User: The target is the immunity protein Imm1 from Actinoplanes, possibly just one domain: MRGDSHYSRDHQLGAAMGAWAASRDSPIQTELDGPLDGDELQHIWMLTISGDHLEAVVTLFRGARAEVTVVWFSAKEDGVYTGRGTGLTPGRLTEMLEGIAVMERGGAAPAWLRPVAES

The starting nanobody is: QLQLVESGGGLVQAGGSMRLSCAASGTGFIFVMGWHRQAPGKQRELVARIGDRRSEYDDSVKGRFTISRDNTKNTVYLQMNSLKVEDTAVYYCAATNVDFNSDDATQEYWGQGTQVTVSS

What is the site like?

Expert: All structures and binding effects here are computed, not measured. The site is mostly strands, with the target's hydrophobic Val57, Val71 and Phe73 among acidic Glu55, Glu67, Asp78 and Glu118. Numbering runs sequentially along each chain, without an antibody scheme. Each variant is compared with the template it is built on, the best design so far.

User: What do the binder mutations Glu56Asn and Glu108Ile do?

Expert: Glu56 in CDR2 rests on target Phe73, and Glu108 in CDR3 lies near target Glu118. Computed binding goes up sharply, making this the template. Asn56 keeps its contact, Ile108 meets target Val116 and Glu118, and binder Arg49 gains a salt bridge to Glu118. Relief of charge repulsion is plausible, though neither mutation is tested alone.

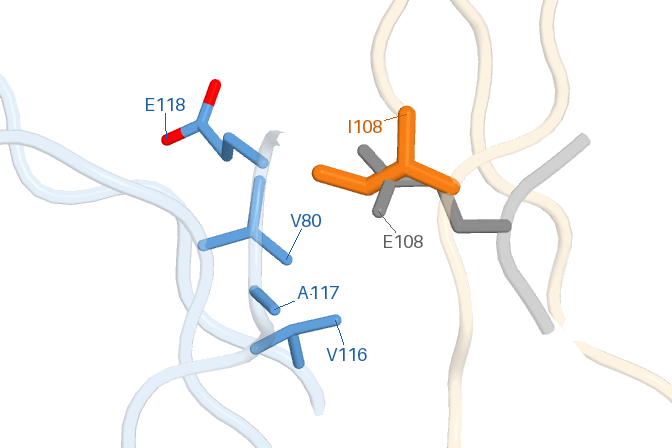
Glu108Ile is shown by target Val116 and Glu118, with the old side chain gray, the new orange and the target blue. These views use one predicted model apiece and draw its polar contacts as dashes; some don't hold up in repeat predictions, and the text doesn't count them.

User: And Arg53Asn with Thr106Gln?

Expert: Arg53 has a backbone hydrogen bond to target Glu55, while Thr106 bonds to target Thr69 and Thr82. Predicted binding is essentially unchanged, so the template stays. Asn53 preserves the backbone bond and Gln106 bonds to target Val68's backbone instead, perhaps an even trade.

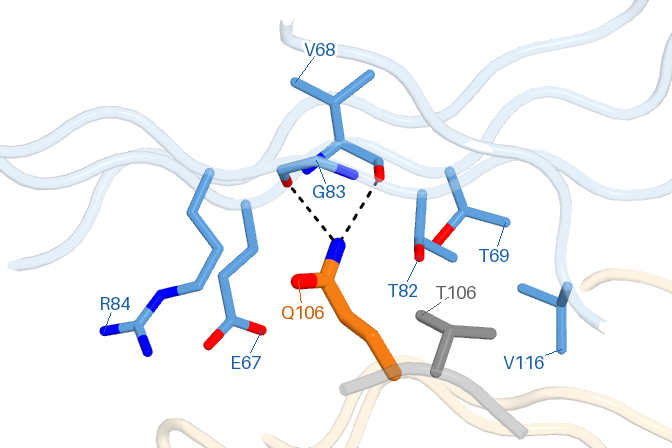
Thr106Gln appears with target Glu67, Val68, Thr69 and Thr82.

User: What about Phe29Ile, Ser55Thr and Asn97Ala?

Expert: Phe29 in CDR1 covers target Met46 and Val57, Ser55 grazes target Phe73, and Asn97 has no stable partner. Predicted binding is reduced. Ile29 only brushes Met46, and contacts at the other two positions hardly change, suggesting a cost from lost hydrophobic packing.

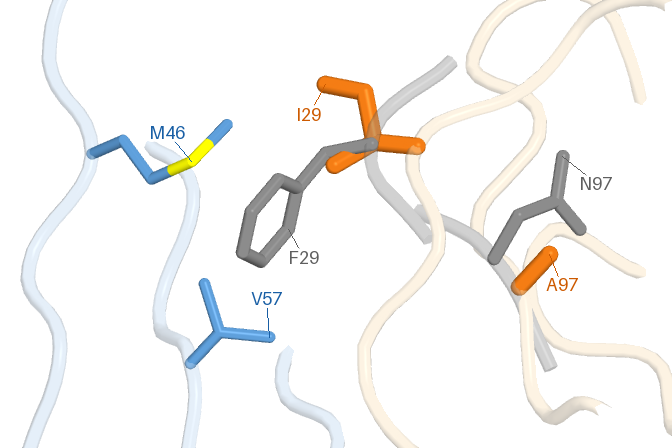
Phe29Ile and Asn97Ala are drawn with target Met46 and Val57.

User: How do Arg49Trp, Arg54Ser and Phe100Leu fare?

Expert: Arg49 forms salt bridges with target Asp78 and Glu118, and Arg54 with target Asp52. Phe100 touches target Leu41 and Met46. Computed binding goes down steeply. The binder shifts, with Trp49 on target Val71 and Phe73, Ser54 bonding to target Ser50 and Glu55, and Leu100 reaching target Phe61. Removing two positive charges from an acidic site probably hurts.

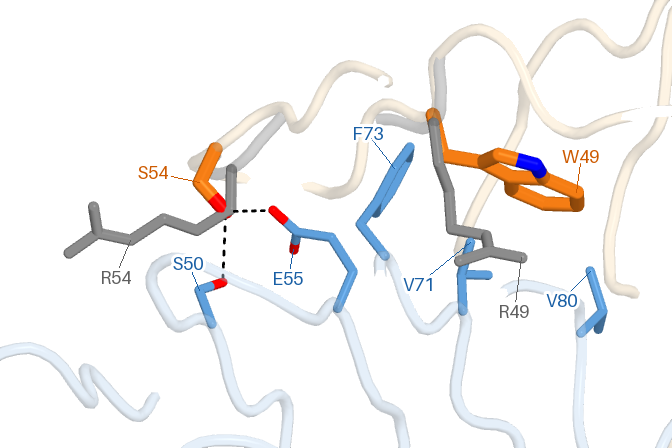
Arg54Ser and Arg49Trp appear by target Glu55 and Phe73, with the old binder overlaid on the new pose.

User: What of Phe31Thr and Asn56Phe?

Expert: Phe31 in CDR1 spans target Glu55, Ala56, Val57, Thr69 and Val71, and Asn56 touches target Phe73. This variant has reduced predicted binding. Thr31 retains only Val57, while Phe56 adds target Asp78. A small polar side chain likely cannot cover the strands as the ring does.

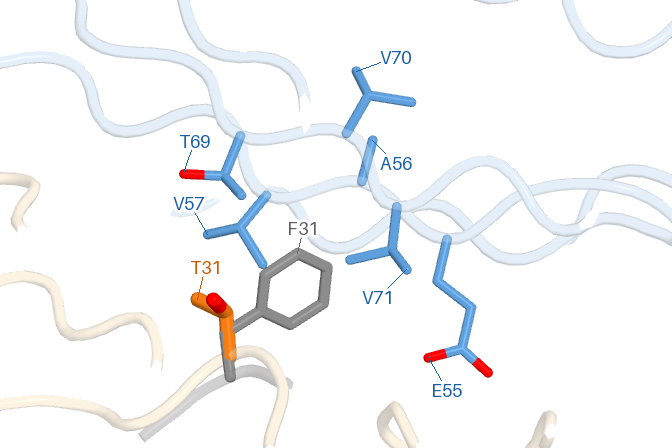
Phe31Thr is shown with target Glu55, Val57 and Val71.

User: And Phe31Ile, Gly51Tyr and Asp52Ser?

Expert: Phe31 covers that same patch, Gly51 skims target Glu55 and Phe73, and binder Asp52 has a backbone bond to Glu55. Predicted binding is greatly reduced. Ile31 holds just target Val57 and Thr69. Tyr51 leans on Glu55, but binder positions 52 to 54 lose their backbone bonds to it, possibly because the tyrosine crowds CDR2.

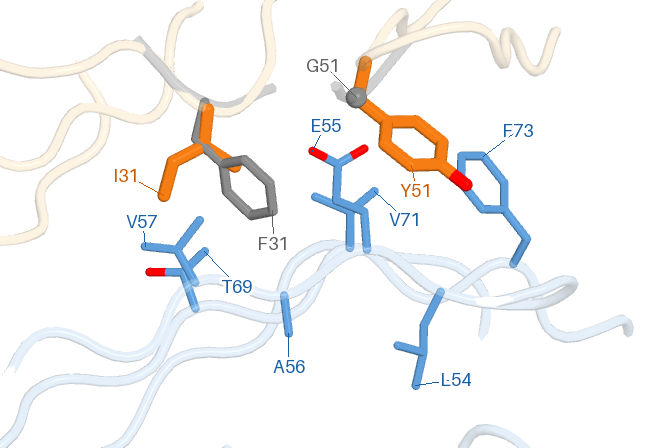
Phe31Ile and Gly51Tyr appear with target Glu55, Val57 and Phe73.

User: What happens with Val98Ile and Phe100Pro?

Expert: In CDR3, Val98 contacts target Val57, and Phe100 target Leu41 and Met46. Computed binding goes up, and this becomes the template. Ile98 extends to target Thr69, Pro100 keeps Met46 and adds a backbone bond with target His43, and binder Asp104 pairs with target Arg84. Fuller packing and a stiffer loop may both contribute.

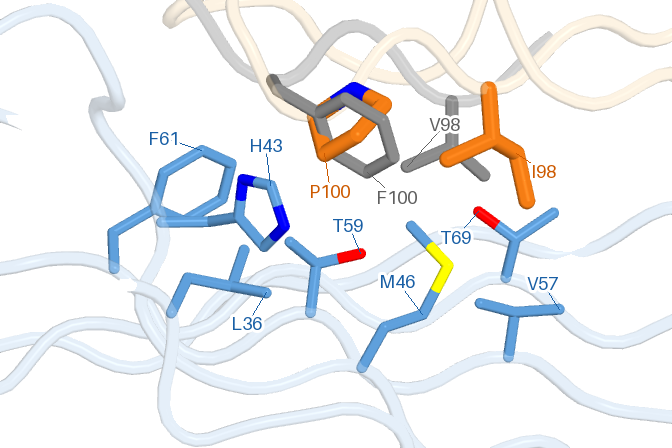
Phe100Pro and Val98Ile are drawn with target His43, Met46, Val57 and Thr69.

User: How about Arg49Tyr and Arg54Tyr?

Expert: These arginines pair with target Asp78, Glu118 and Asp52. Predicted binding is much reduced, and the binder cannot be placed reliably. New contacts are therefore unknown, but tyrosine's inability to form salt bridges is a likely cause.

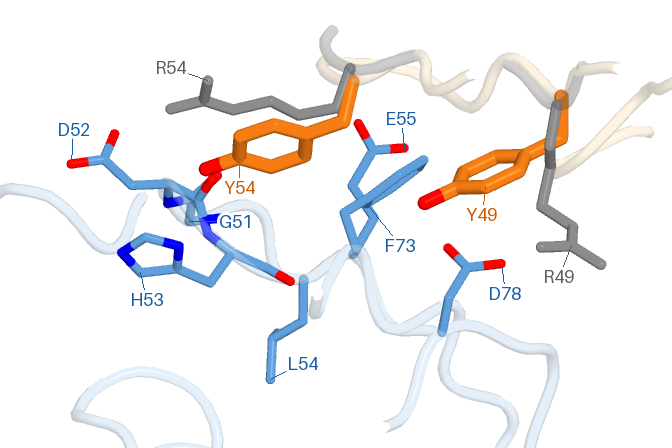
Arg49Tyr and Arg54Tyr are overlaid on the template's pose by target Asp52, Phe73 and Asp78.

User: And Phe31Trp with Asp52Lys?

Expert: Phe31 lies across the strands, and binder Asp52 makes its backbone bond to target Glu55. Computed binding goes down. Trp31 covers the same residues and Lys52 pairs with target Glu31, yet binder Arg49 and Arg54 lose their salt bridges, which may outweigh that gain.

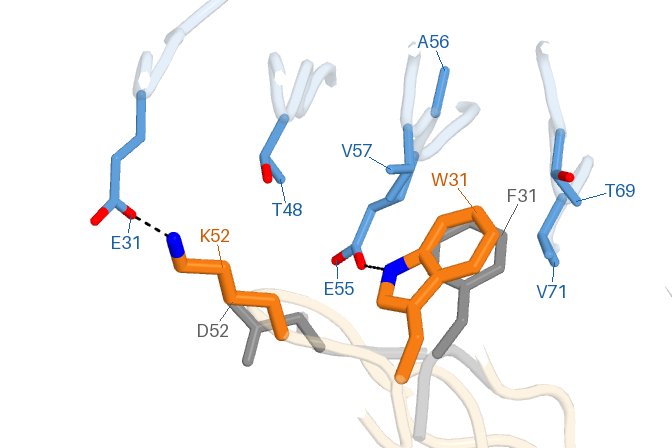
Phe31Trp and Asp52Lys appear with target Glu31, Glu55 and Val57.

User: What do Asn56Asp and Ala105Leu do?

Expert: Asn56 touches target Phe73 and hydrogen-bonds to target Asp78, while Ala105 has a backbone bond to target Glu67. There is a large reduction in predicted binding. Asp56 and Leu105 touch Phe73 and Glu67 respectively, but both bonds disappear, as do the salt bridges of binder Arg54 and Asp104. The losses may add up, and neither mutation can be singled out.

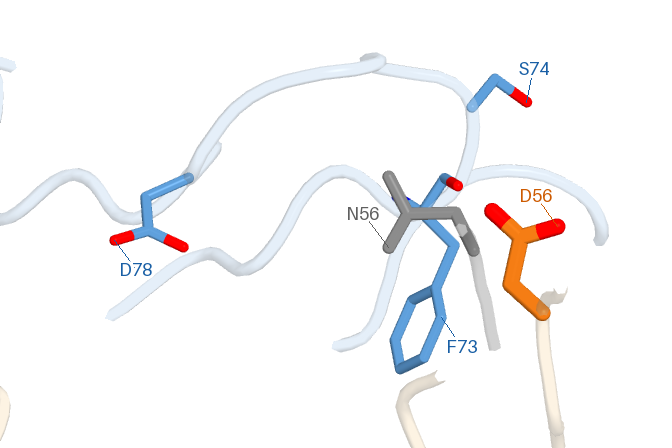
Asn56Asp is shown beside target Phe73, Ser74 and Asp78.

User: What about Arg53Met, Asn101Leu and Asp103Leu?

Expert: Arg53 bonds to target Gln29, Ser50 and Glu55, Asn101 skirts the target loop around Gln42, and Asp103 pairs with target Arg65. Computed binding goes far down. In a shifted pose, Met53 lies along target Gln29 and Ser50, Leu103 meets target Glu67, Thr82 and Arg84, and Leu101 finds no lasting contact. Nonpolar packing seems a poor substitute for these polar links.

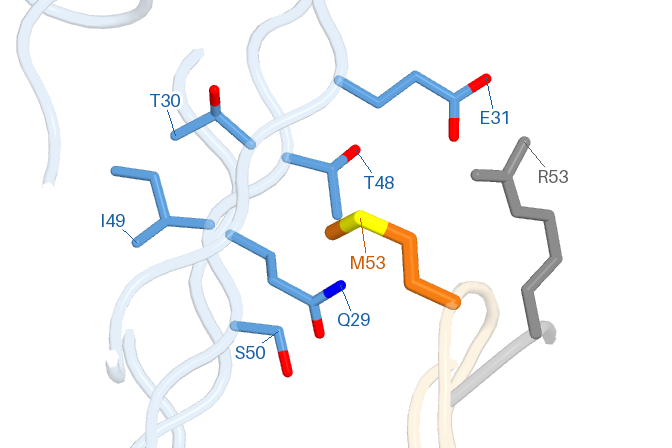
Arg53Met appears by target Gln29 and Ser50, with the old binder overlaid on the new pose.

User: And Phe31Leu, Val32Lys and Asn56Gln?

Expert: Phe31 and Val32 share target Val71, and Asn56 contacts target Phe73 and Asp78. Predicted binding is strongly reduced, with no trustworthy pose. Losing the ring while putting a charge against hydrophobic Val71 could explain it.

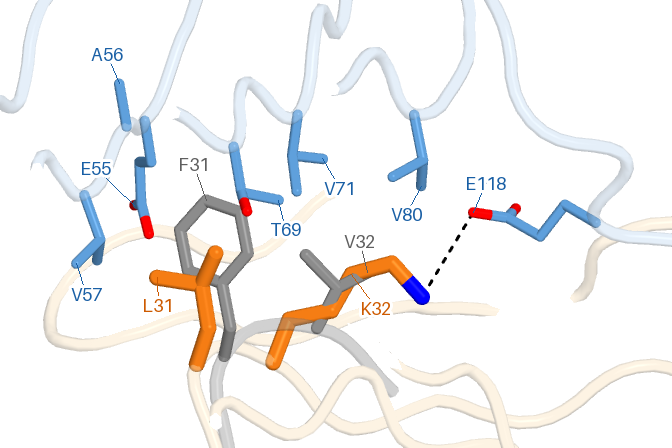
Phe31Leu and Val32Lys are drawn with target Val57, Val71 and Val80.

User: How do Phe31Gly, Pro100Glu and Ala105Leu fare?

Expert: Phe31 covers the strands, Pro100 sits against target His43 and Met46, and Ala105 bonds to target Glu67. Computed binding goes down heavily, and the binder's placement is uncertain. Glycine presumably leaves the central patch bare, though the CDR3 mutations may also matter.

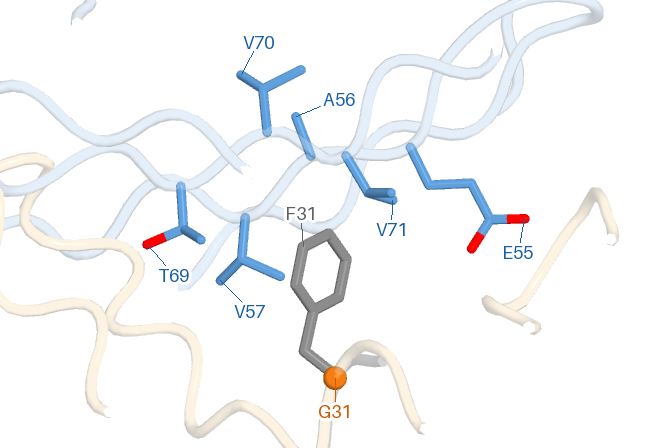
Phe31Gly is overlaid on the template's pose by target Glu55, Val57 and Val71.

User: What of Arg53Asp and Asn56Glu?

Expert: Arg53 bonds to target Gln29, Ser50 and Glu55, and Asn56 to target Asp78. Predicted binding is greatly reduced, and no dependable pose emerges. Asp53 might be repelled by target Asp52 and Glu55, but there are no contacts to confirm this.

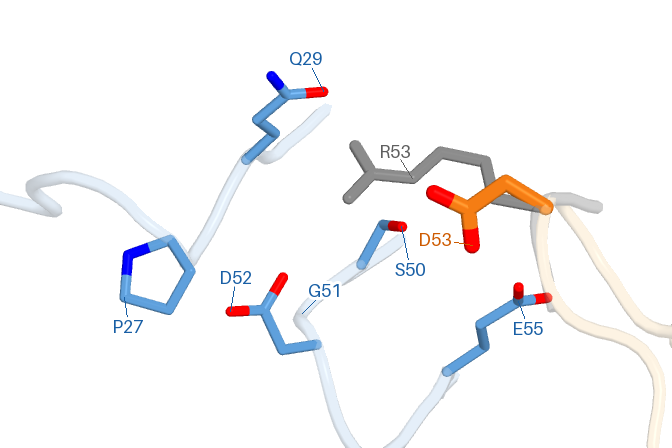
Arg53Asp is overlaid on the template's pose by target Gln29, Ser50, Asp52 and Glu55.

User: And Asn56Glu, Thr96Val and Ala105Val?

Expert: Asn56 bonds to target Asp78, Thr96 only grazes target Thr69 and Val80, and Ala105 bonds to target Glu67. Predicted binding is improved, giving a new template. Val96 settles on Val80, Val105 on Glu67, and Glu56 stays on target Phe73. Added packing may outweigh the lost polar links, including binder Arg49's bridge to Asp78. Glu56 is tolerated here, which points toward Asp53 in the previous variant's drop.

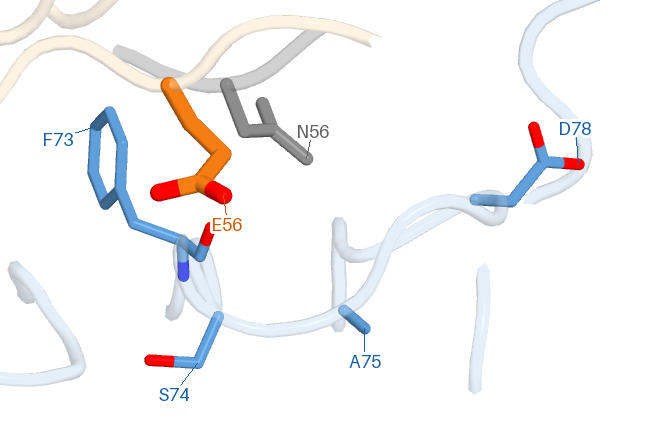
Asn56Glu is shown beside target Phe73 and Asp78.

User: What happens with Pro100Val and Asn101Phe?

Expert: Pro100 now contacts target His43, Thr59 and Phe61, while Asn101 brushes target Leu41 and Gln42. Computed binding holds about level, and the template is kept. Val100 touches target Ile44 and Phe61, apparently a comparable fit, and Phe101 has no consistent partner.

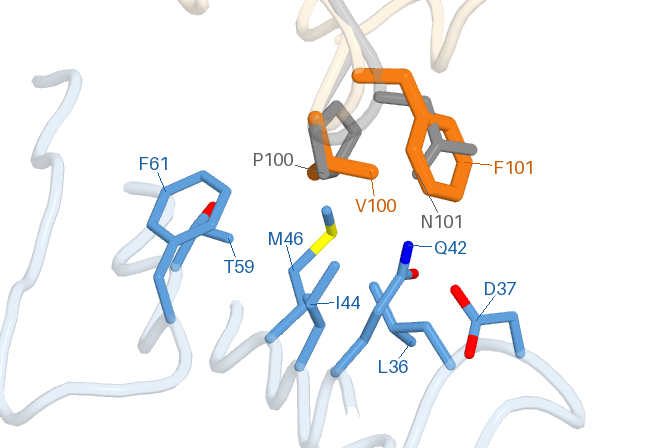
Pro100Val and Asn101Phe appear with target Gln42, Ile44 and Phe61.

User: Which design is best overall?

Expert: The current template, whose predicted binding is far above the start's, with a confidently modelled interface. It carries Thr96Val, Val98Ile, Phe100Pro, Ala105Val and Glu108Ile, all in CDR3, with position 56 back at glutamate.

Its sequence is: QLQLVESGGGLVQAGGSMRLSCAASGTGFIFVMGWHRQAPGKQRELVARIGDRRSEYDDSVKGRFTISRDNTKNTVYLQMNSLKVEDTAVYYCAAVNIDPNSDDVTQIYWGQGTQVTVSS

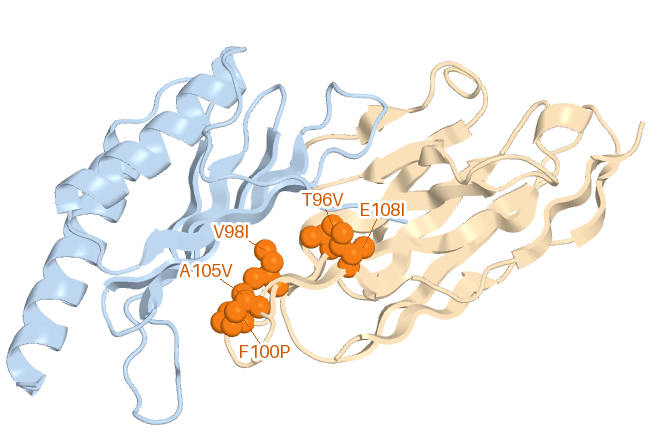
The whole complex shows the target pale blue, the binder pale orange and side chains differing from the start as orange spheres.

User: What does this target want from a binder?

Expert: The predictions favor phenylalanine at binder position 31 over target Val57 and Val71, flanked by binder Phe29 and Val32. In CDR2 they favor Arg49 and Arg54 facing the target's acids, with binder positions 52 to 54 keeping their backbone bonds to target Glu55. In CDR3 they favor compact hydrophobic residues: valine at 96 and 105, isoleucine at 98 and 108, and proline or valine at 100.

They disfavor replacing binder Phe31, Arg49 or Arg54, as well as an acid at 53 or 108, lysine at 32, tyrosine at 51 and leucine at 103 or 105. Every variant combines mutations, so each single-position preference remains an inference.